User: The target is a retrotransposon gag domain-containing protein from Solanum.

Target sequence: MNPPKFYGSKVEEDPNGFIEEVYKMLAIMGLSSIEKVELAAYQLKDVAQIWYEQWKDNILIGEGPIEWEAFKSAFLDRFFPRELREAKLGEFINLKQGSMSVKEYSLKFTLLSKYAPSLVANPRDLMNRFMVFAQ

Starting antibody Fv, numbered sequentially along each chain: VH: EVQLVESGGGLVQPGGSLRLSCAASGFTFSSNRIHWVRQAPGKGLEWVASISRRSGKTYYADSVKGRFTISADTSKNTAYLQMNSLRAEDTAVYYCARISVEHAANFAFEYWGQGTLVTVSS VL: DIQMTQSPSSLSASVGDRVTITCRASQSIGYDLAWYQQKPGKAPKLLIYSASSLASGVPSRFSGSRSGTDFTLTISSLQPEDFATYYCQQTLPTYSSPWTFGQGTKVEIK

A model of the two together, with the target as the first chain:
């Protein structure tokens, strides 16, 4: 299993997918929050590597090591722009089954629901929205 | 409330020296990097130098390298720009600037001082 | 070094006009671009970061967009307080030329 790399300069990179895949791999290894950040940073190349080095140097004097949630938040704030998030949310809100099979629709619903956590945070709400969109 | 105040500008002869100060106040957290940006009369913006208070690393534009020295006093939340061997082309308003507190991962300059004028003339 | 080329260098417009200013990077910088507004005798004011994200307190008539290495600042309906000089800035530093600015675009009243 090879961890993904992130360059920060390529047109079709998926910042959210990078964060999710790296976290899953590092969680299987049983690493601490701090160790996860160190190994995730090793997967950053080019623009993303320069970004991380400069961002890390901005951390407050006397702060401890970087924890995963701080890294994730900063990374997504940098590389997952609001325009892209809003476009994916719009795609989710407008998602309809149409001619898709139940399997195709369910997969697409699941993938897009990541961009609307407030709409799908409750299992009951998730099921209700799936049924509405399956029309 | 973040405030940046520059001081130390003035009239100086070519070859002379001047030291600028940038005092910062009102931070909700201490920013570790301070920048100097200058603007010659009627011209655009030019980044000059920066210092990381965390690492002590310094960075300079090629136009000032070897002549200017940036430093910081962490206990006073103040940065300094020592300008030596001044030339006519160094005539400018000098601003200090810092990146966003809320969007620190995006290195745009959200906070600027009012600027201090340096005039290099005989 | 990354060069940031703005166009036009100046323009004249009337209140209510749609104004478009462009900035071209000499190489790919992704979304690492900011836009600033500067009025005479004042420090620059951040308008846009990450190419398209509005800074706090900036009116929604301002917007930013990217197409490859071409970046655009748009003012959808120009207001009297928008007559100023506008600068783009590459926001990911390199060791040799960090924080590169465009030369500026002056927006004047017609």
């Amino acid at each position: 299993m090879n961890p993904p790399k992130f360059y920060g300069s390529k047109v079709e990179e998926d910042p959210n997918g990078f964060i999710e895949e790296v976290y899953k791999m590092l969680a299987i290894m049983g690493l601490s929050s701090i160790e996860k950040v160190e190994l995730a940073a090793y997967q950053l190349k080019d623009v993303a590597q320069i970004w991380y080095e400069q961002w890390k140097d901005n951390i407050l004097i006397g702060e401890g090591p970087i924890e995963w949630e701080a890294f994730k938040s900063a990374f997504l704030d940098r590389f997952f722009p609001r325009e892209l998030r809003e476009a994916k949310l719009g795609e989710f809100i407008n998602l309809k089954q149409g001619s898709m099979s139940v399997k195709e629709y369910s997969l697409k619903f699941t993938l897009l629901s990541k961009y609307a956590p407030s709409l799908v945070a409750n299992p009951r709400d998730l099921m209700n929205r799936f049924m509405v969109f399956a029309q | 409330e973040v405030q940046l105040v520059e001081s130390g500008g003035g009239l100086v002869q070519p070859g002379g020296s001047l030291r600028l100060s940038c005092a910062a106040s009102g931070f909700t957290f201490s920013s570790n990097r301070i920048h100097w940006v200058r603007q010659a009369p009627g011209k655009g913006l030019e980044w000059v130098a920066s210092i990381s208070r965390r690492s002590g690393k310094t960075y300079y534009a090629d136009s000032v390298k070897g002549r200017f020295t940036i430093s910081a006093d962490t206990s006073k939340n103040t940065a300094y720009l020592q300008m030596n061997s001044l030339r006519a082309e160094d005539t400018a308003v000098y601003y200090c600037a810092r990146i966003s507190v809320e969007h620190a991962a995006n290195f745009a300059f959200e906070y600027w001082g009012q600027g201090t004028l340096v005039t290099v003339s005989s | 070094d990354i060069q940031m080329t703005q166009s036009p260098s100046s323009l004249s417009a009337s209140v209510g006009d749609r104004v478009t200013i462009t900035c071209r990077a000499s190489q790919s910088i992704g979304y690492d671009l900011a836009w600033y507004q500067q009025k005479p005798g004042k420090a620059p004011k951040l308008l846009i970061y990450s190419a398209s994200s509005l800074a706090s307190g900036v009116p929604s008539r301002f917007s930013g967009s990217r197409s490859g290495t071409d970046f655009t600042l748009t003012i959808s309906s120009l207001q009297p307080e928008d007559f100023a000089t506008y600068y783009c800035q590459q926001t990911l530093p390199t060791y040799s030329s960090p924080w590169t600015f465009g030369q500026g675009t002056k927006v004047e009243i017609k």

All structures and binding changes here come from computer modelling, with nothing measured.

Heavy Phe107, in CDR-H3, rests against target Trp51, Gln54 and Trp55. Is complex formation favoured or disfavoured by heavy F107L?

Advisor: Disfavoured, by prediction, and the mutant cannot be placed on the target with confidence. Leucine is hydrophobic too, but probably cannot replace a broad, flat ring among the tryptophans. The starting design remains the incumbent.

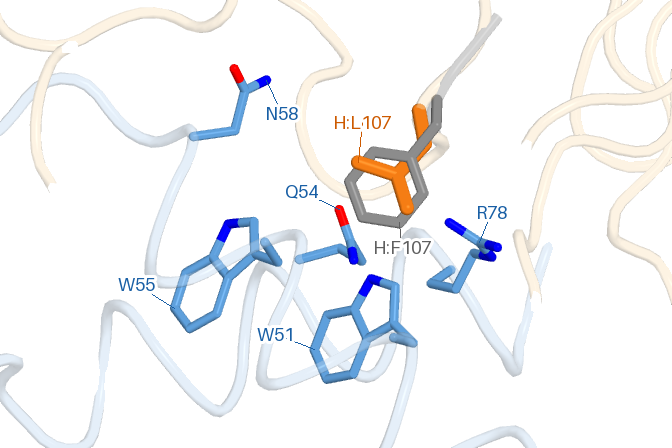
Heavy F107L near target Trp51, Gln54 and Trp55, with the old side chain gray, the new one orange and target residues blue. Throughout, dashed lines are the polar contacts of just the one model drawn; some don't hold up in repeat predictions, and the text doesn't count them.

User: Heavy Asn32, in CDR-H1, hydrogen-bonds to the backbone of target Asn58 and Ile59 and touches Leu60. Would swapping in heavy N32G be an upgrade?

Advisor: No, more of a predicted wash, so the incumbent stays. Glycine only grazes target Asn58, which suggests the asparagine's bonds add little, perhaps because they merely replace bonds to water.

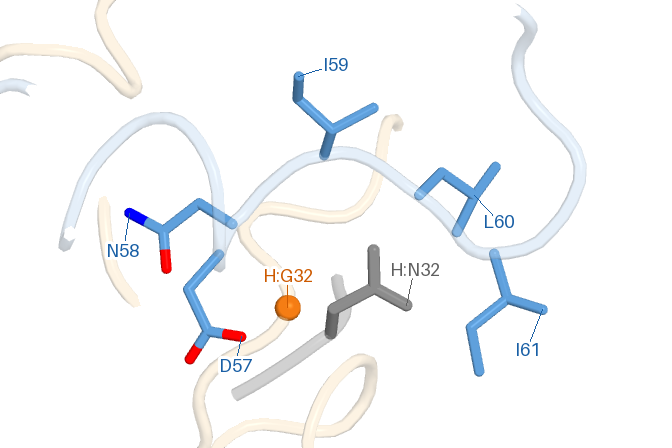
Heavy N32G beside target Asn58, Ile59 and Leu60.

User: Heavy Asn106, in CDR-H3, hydrogen-bonds to target Asp77. What's the effect of heavy N106H on binding?

Advisor: Neutral, as modelled. Histidine bonds to both the side chain and backbone of target Asp77 and leans on Arg78. However, heavy His103 loses its own bond to Asp77, among other losses, so the changes may cancel. Asn106 stays.

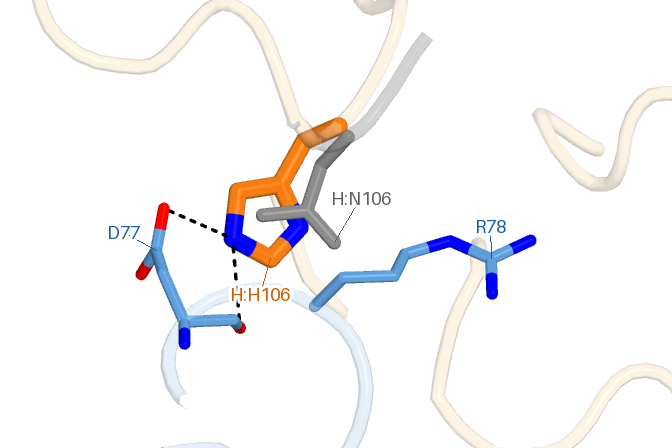
Heavy N106H with target Asp77 and Arg78.

User: In CDR-H1, heavy Phe29 touches target Leu60, while heavy Arg33 hydrogen-bonds to target Gln54 and forms a salt bridge with Asp57. Sort heavy F29Y + R33W: stronger binder, weaker binder or no change?

Advisor: A weaker predicted binder, so neither edit is kept. Tyr29 still meets target Leu60, while Trp33 lies against Gln54 and Asn58 and bonds to Asn58 through its backbone. Losing Arg33's polar contacts may cost something in this setting, but the pair cannot tell us which edit is responsible.

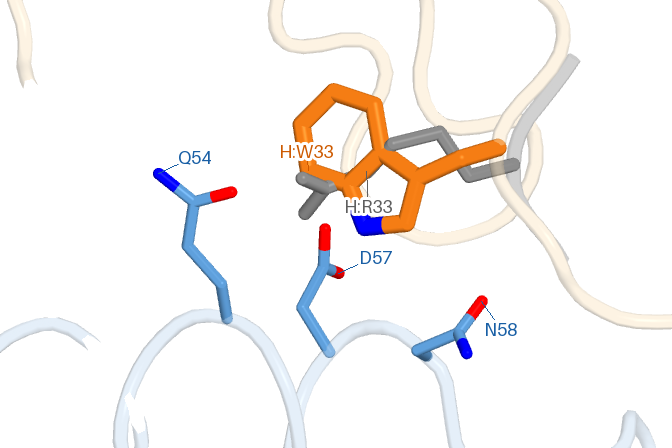
Heavy R33W with target Gln54, Asp57 and Asn58.

User: Light Leu54, in CDR-L2, has no lasting contact with the target. I'm worried light L54Q might wreck binding. Should I be?

Advisor: No, it seems to leave predicted binding alone. Glutamine makes no lasting contact either, so the added polarity presumably goes unnoticed by the target. The incumbent is unchanged.

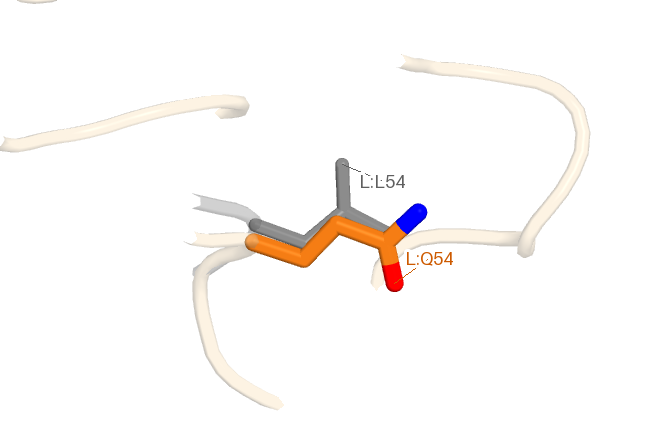
Light L54Q, with no target residue close enough to be drawn.

User: Heavy Arg53, in CDR-H2, just brushes target Ile61. So if I introduce heavy R53Y, does binding go down?

Advisor: No, it holds steady in the model. Tyrosine finds no consistent partner, and although nearby contacts shuffle, the position looks peripheral. Arg53 stays.

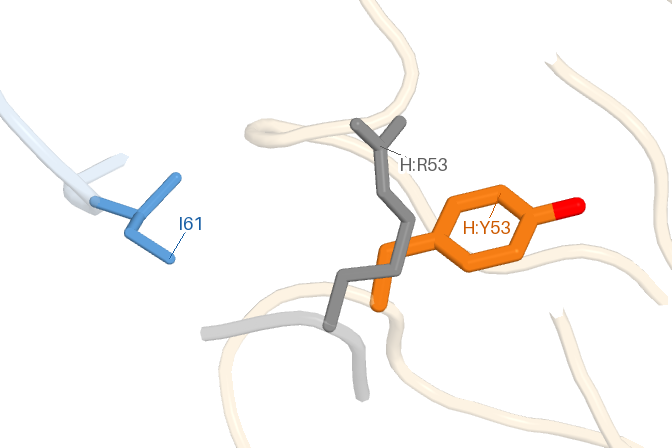
Heavy R53Y near target Ile61.

User: Back to heavy Asn32 and its bonds to the backbone of target Asn58 and Ile59. Does heavy N32I favour or disfavour the complex?

Advisor: Neither; predicted formation is unaffected, and the edit is not kept. Isoleucine cannot make those side-chain bonds and settles against nothing on the target. As with glycine, the asparagine appears dispensable.

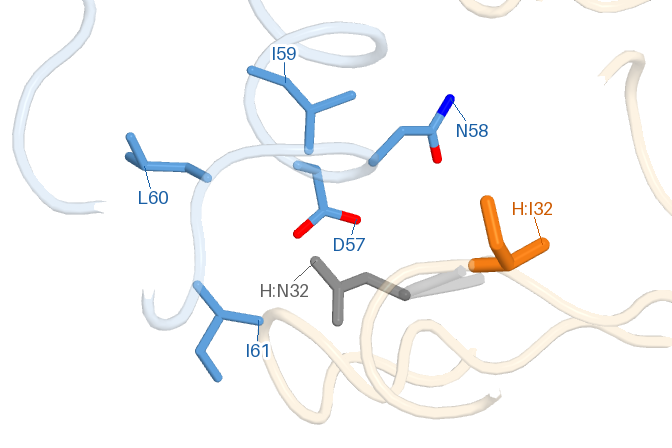
Heavy N32I beside target Asn58, Ile59 and Leu60.

User: Suppose heavy N106W replaces the asparagine that bonds to target Asp77. Is that an upgrade?

Advisor: No, the prediction is about level. Tryptophan bonds to the backbone of target Asp77 and lies against Arg78, while heavy His103 again loses its bond to Asp77. Both larger rings seem to fit here, but they trade contacts without a net gain. The incumbent stands.

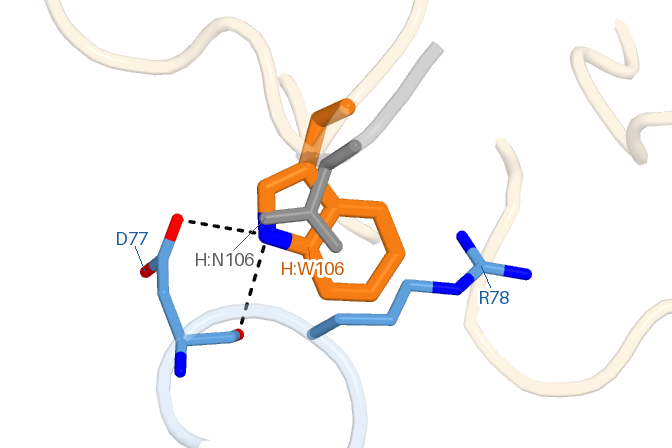
Heavy N106W with target Asp77 and Arg78.

User: Heavy Phe29 touches target Leu60, and light Leu92, in CDR-L3, touches target Val47. What does heavy F29Y + light L92Y do to binding?

Advisor: Positive, by prediction, making this mutant the incumbent. Each tyrosine keeps its predecessor's partner. Elsewhere, heavy Ala105 gains a backbone bond to target Arg78 and heavy Phe107 comes against that arginine, while heavy Arg33 loses its bond to target Gln54. The larger side chains may reseat the antibody around Arg78, though neither edit can be credited alone.

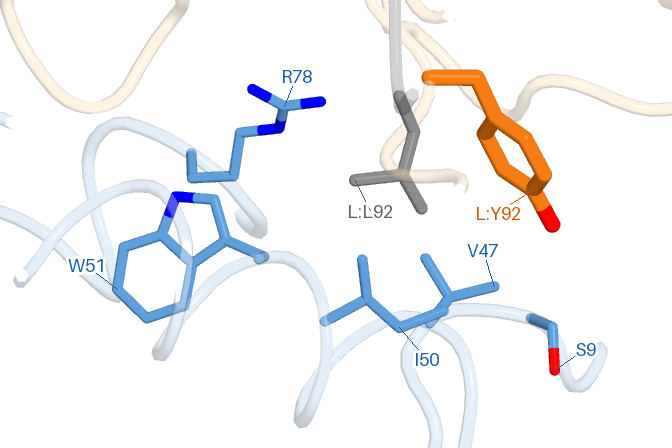
Light L92Y with target Val47, Ile50, Trp51 and Arg78.

User: Light Asp32, in CDR-L1, lies against target Arg78 and forms a salt bridge with it. Light Ser50, in CDR-L2, grazes target Asp77 and Pro81. Which bin for light D32K + S50N: stronger, weaker or no change?

Advisor: Much weaker, as computed, and both edits are dropped. No reliable bound arrangement emerges. Lysine would put a positive charge beside target Arg78, making repulsion the likely problem, although S50N may contribute.

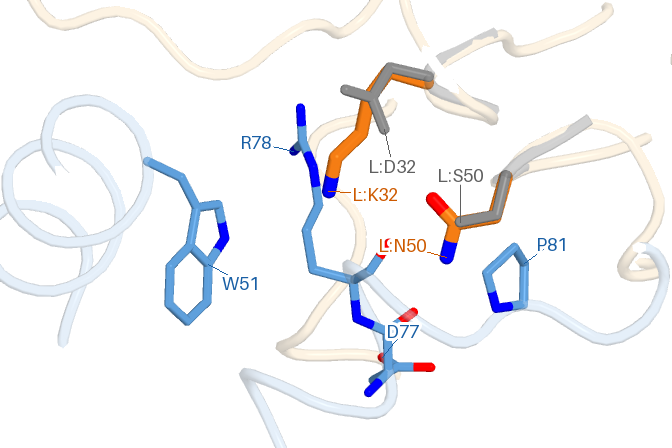
Light D32K + S50N laid onto the earlier design's pose, near target Asp77, Arg78 and Pro81.

User: What about light D32W alone, at that same salt bridge to target Arg78? Should I worry about binding?

Advisor: Yes, binding is predicted to worsen sharply. Tryptophan touches target Trp51, Arg78 and Phe79, but the salt bridge is gone, and heavy Ala105, heavy Phe107 and light Thr91 all lose their hold on Arg78. A bulky, uncharged ring apparently disrupts the cluster around that arginine. Asp32 stays.

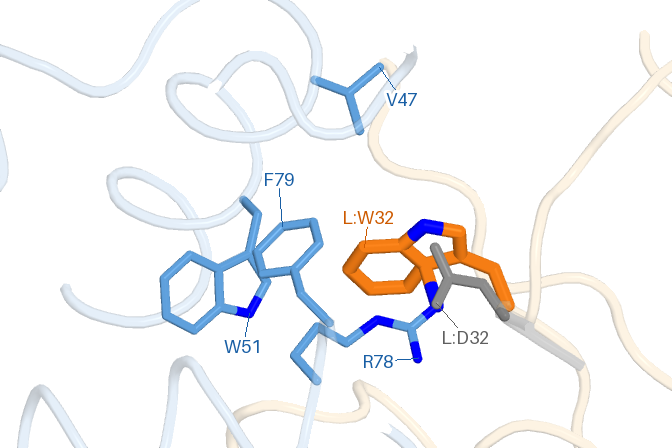
Light D32W with target Trp51, Arg78 and Phe79.

User: Light Tyr95, in CDR-L3, sits against target Ile50. If I introduce light Y95R, does binding go down?

Advisor: No, it goes up in the model, and this becomes the incumbent. Arginine keeps the contact with target Ile50 and adds a salt bridge to Glu53. Its long side chain probably serves both neighbours, with the hydrocarbon stretch covering the isoleucine and the charged tip reaching the glutamate.

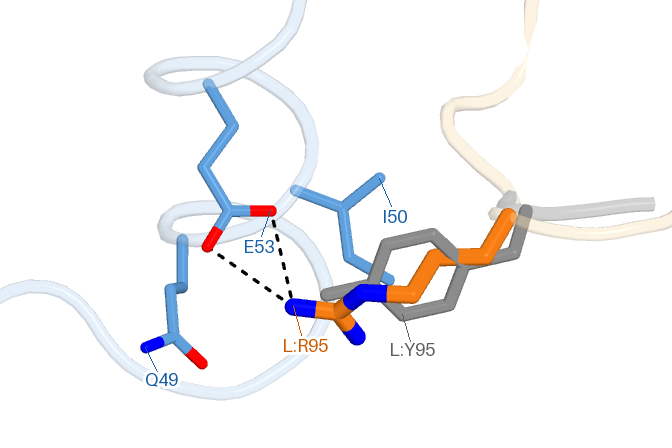
Light Y95R with target Gln49, Ile50 and Glu53.

User: In this incumbent, heavy Arg33 forms a salt bridge with target Asp57 and touches Asn58. Is the complex favoured or disfavoured by heavy R33W alone?

Advisor: Favoured, by prediction, so it joins the incumbent. Tryptophan hydrogen-bonds to the backbone of target Gln54, lies across Asp57 and Asn58, and bonds to Asn58 through its own backbone. Heavy Asn32 also gains bonds nearby, although heavy Tyr29 leaves target Leu60.

Heavy Tyr29 and Trp33 fared worse together before light Tyr92 and Arg95 were present. Those light-chain edits may position the ring better, and Arg33 had less to lose once its bond to target Gln54 was gone. An edit's value can depend on its background.

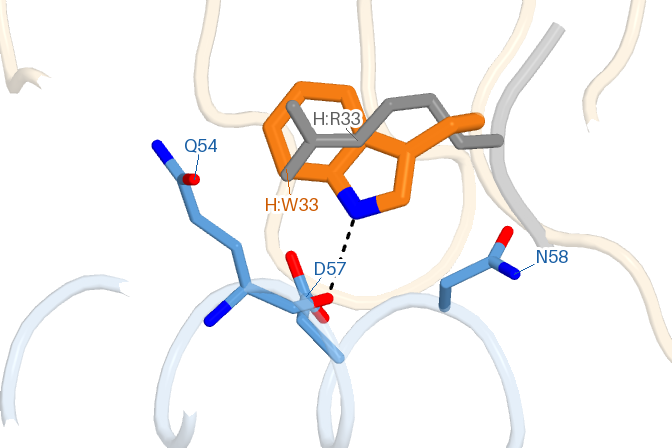
Heavy R33W with target Gln54, Asp57 and Asn58.

User: Heavy Asn32 now bonds to the backbone of target Asp57, Asn58 and Leu60, and light Asp32 still pairs with target Arg78. Would heavy N32G + light D32E be an upgrade?

Advisor: No, a predicted downgrade, so the incumbent stays. Glycine retains only backbone bonding to target Asn58, and heavy Arg54 loses its contacts with target Asp57, Leu60 and Gly62. Glutamate preserves the salt bridge, but its extra length may fit less well. This mutant does not separate the effects.

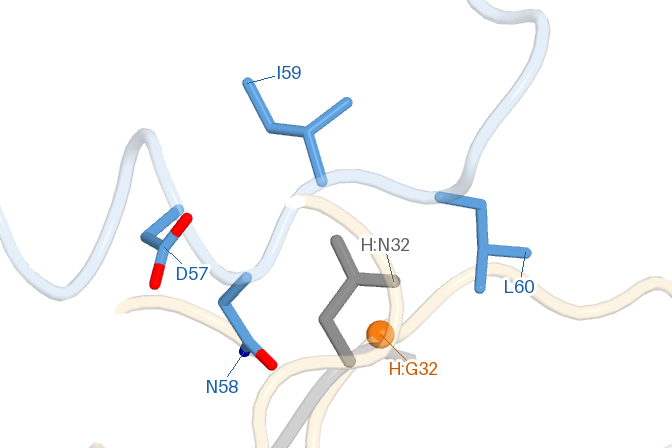
Heavy N32G beside target Asp57, Asn58 and Leu60.

User: Light Pro93, in CDR-L3, nestles among target Val47, Ile50, Trp51 and Arg78. Changing it along with that same heavy Asn32, what's the effect of heavy N32G + light P93L?

Advisor: Negative, and the predicted loss is large. Leucine leaves that patch and touches target Gln54 instead, while glycine only skims Asp57 and Asn58. Proline's compact ring may both fit the patch and hold the loop in shape, though the paired edit leaves some doubt. Neither is kept.

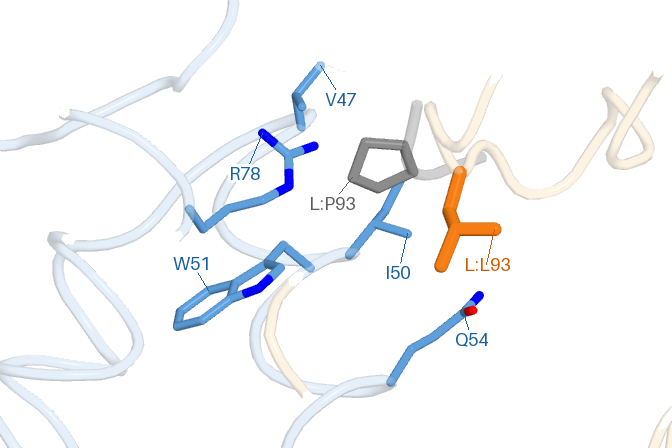
Light P93L with target Val47, Ile50, Trp51, Gln54 and Arg78.

User: Light D32N puts an amide where the aspartate pairs with target Arg78. Stronger binder, weaker binder or no change?

Advisor: A weaker binder, as modelled. Asparagine still hydrogen-bonds to target Arg78, but the salt bridge disappears and heavy Phe107 loses touch with that arginine. Since the size is nearly unchanged, the negative charge itself probably matters. Asp32 stays.

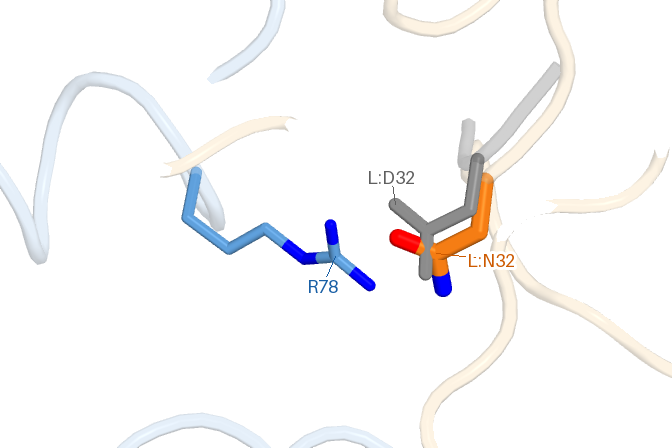
Light D32N with target Arg78.

User: Heavy N32G alone would remove the side chain now bonding to the backbone around target Asn58. Should I worry about that?

Advisor: No, predicted binding stays about the same, as does the incumbent. Glycine still bonds to target Asn58 through its backbone, while neighbouring contacts rearrange. This points to light D32E and light P93L as the main liabilities in their pairs on this background, although an effect of combining edits remains possible.

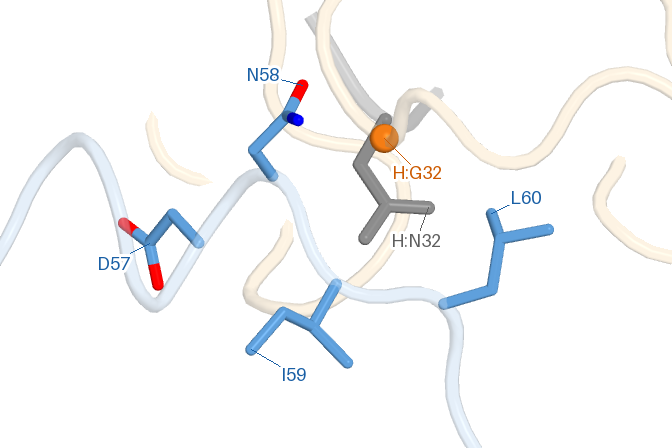
Heavy N32G beside target Asp57, Asn58 and Leu60.

User: Which design is best overall?

Advisor: The one carrying heavy F29Y + R33W and light L92Y + Y95R. It is predicted to bind far better than the start, with moderate confidence in the modelled interface.

Final sequence: VH: EVQLVESGGGLVQPGGSLRLSCAASGFTYSSNWIHWVRQAPGKGLEWVASISRRSGKTYYADSVKGRFTISADTSKNTAYLQMNSLRAEDTAVYYCARISVEHAANFAFEYWGQGTLVTVSS VL: DIQMTQSPSSLSASVGDRVTITCRASQSIGYDLAWYQQKPGKAPKLLIYSASSLASGVPSRFSGSRSGTDFTLTISSLQPEDFATYYCQQTYPTRSSPWTFGQGTKVEIK

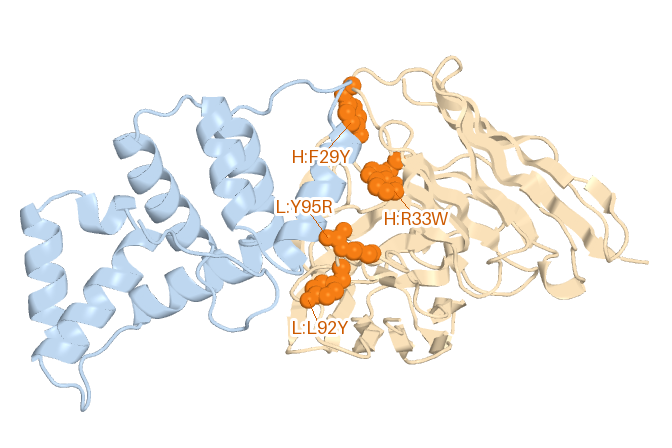
The whole final complex, with the target pale blue, the binder pale orange and side chains that differ from the start as orange spheres.

User: What does this target want from a binder?

Advisor: The predictions favour a close fit around target Trp51 and Arg78. That means an aromatic ring at heavy 107, a short, negatively charged aspartate at light 32, and probably proline at light 93. They also favour arginine at light 95, spanning target Ile50 and Glu53. Tyrosines at heavy 29 and light 92 help as a pair, and with those and light Arg95 present, tryptophan at heavy 33 suits the helix surface at target Gln54, Asp57 and Asn58.

Avoid leucine at heavy 107 and neutral or bulky residues at light 32. Lysine or glutamate at light 32 and leucine at light 93 also look unfavourable, though each appears only alongside another edit. Heavy 32, 53 and 106 and light 54 tolerate the substitutions tried without any predicted gain, so a residue's modelled hydrogen bonds do not by themselves show that it carries the interface.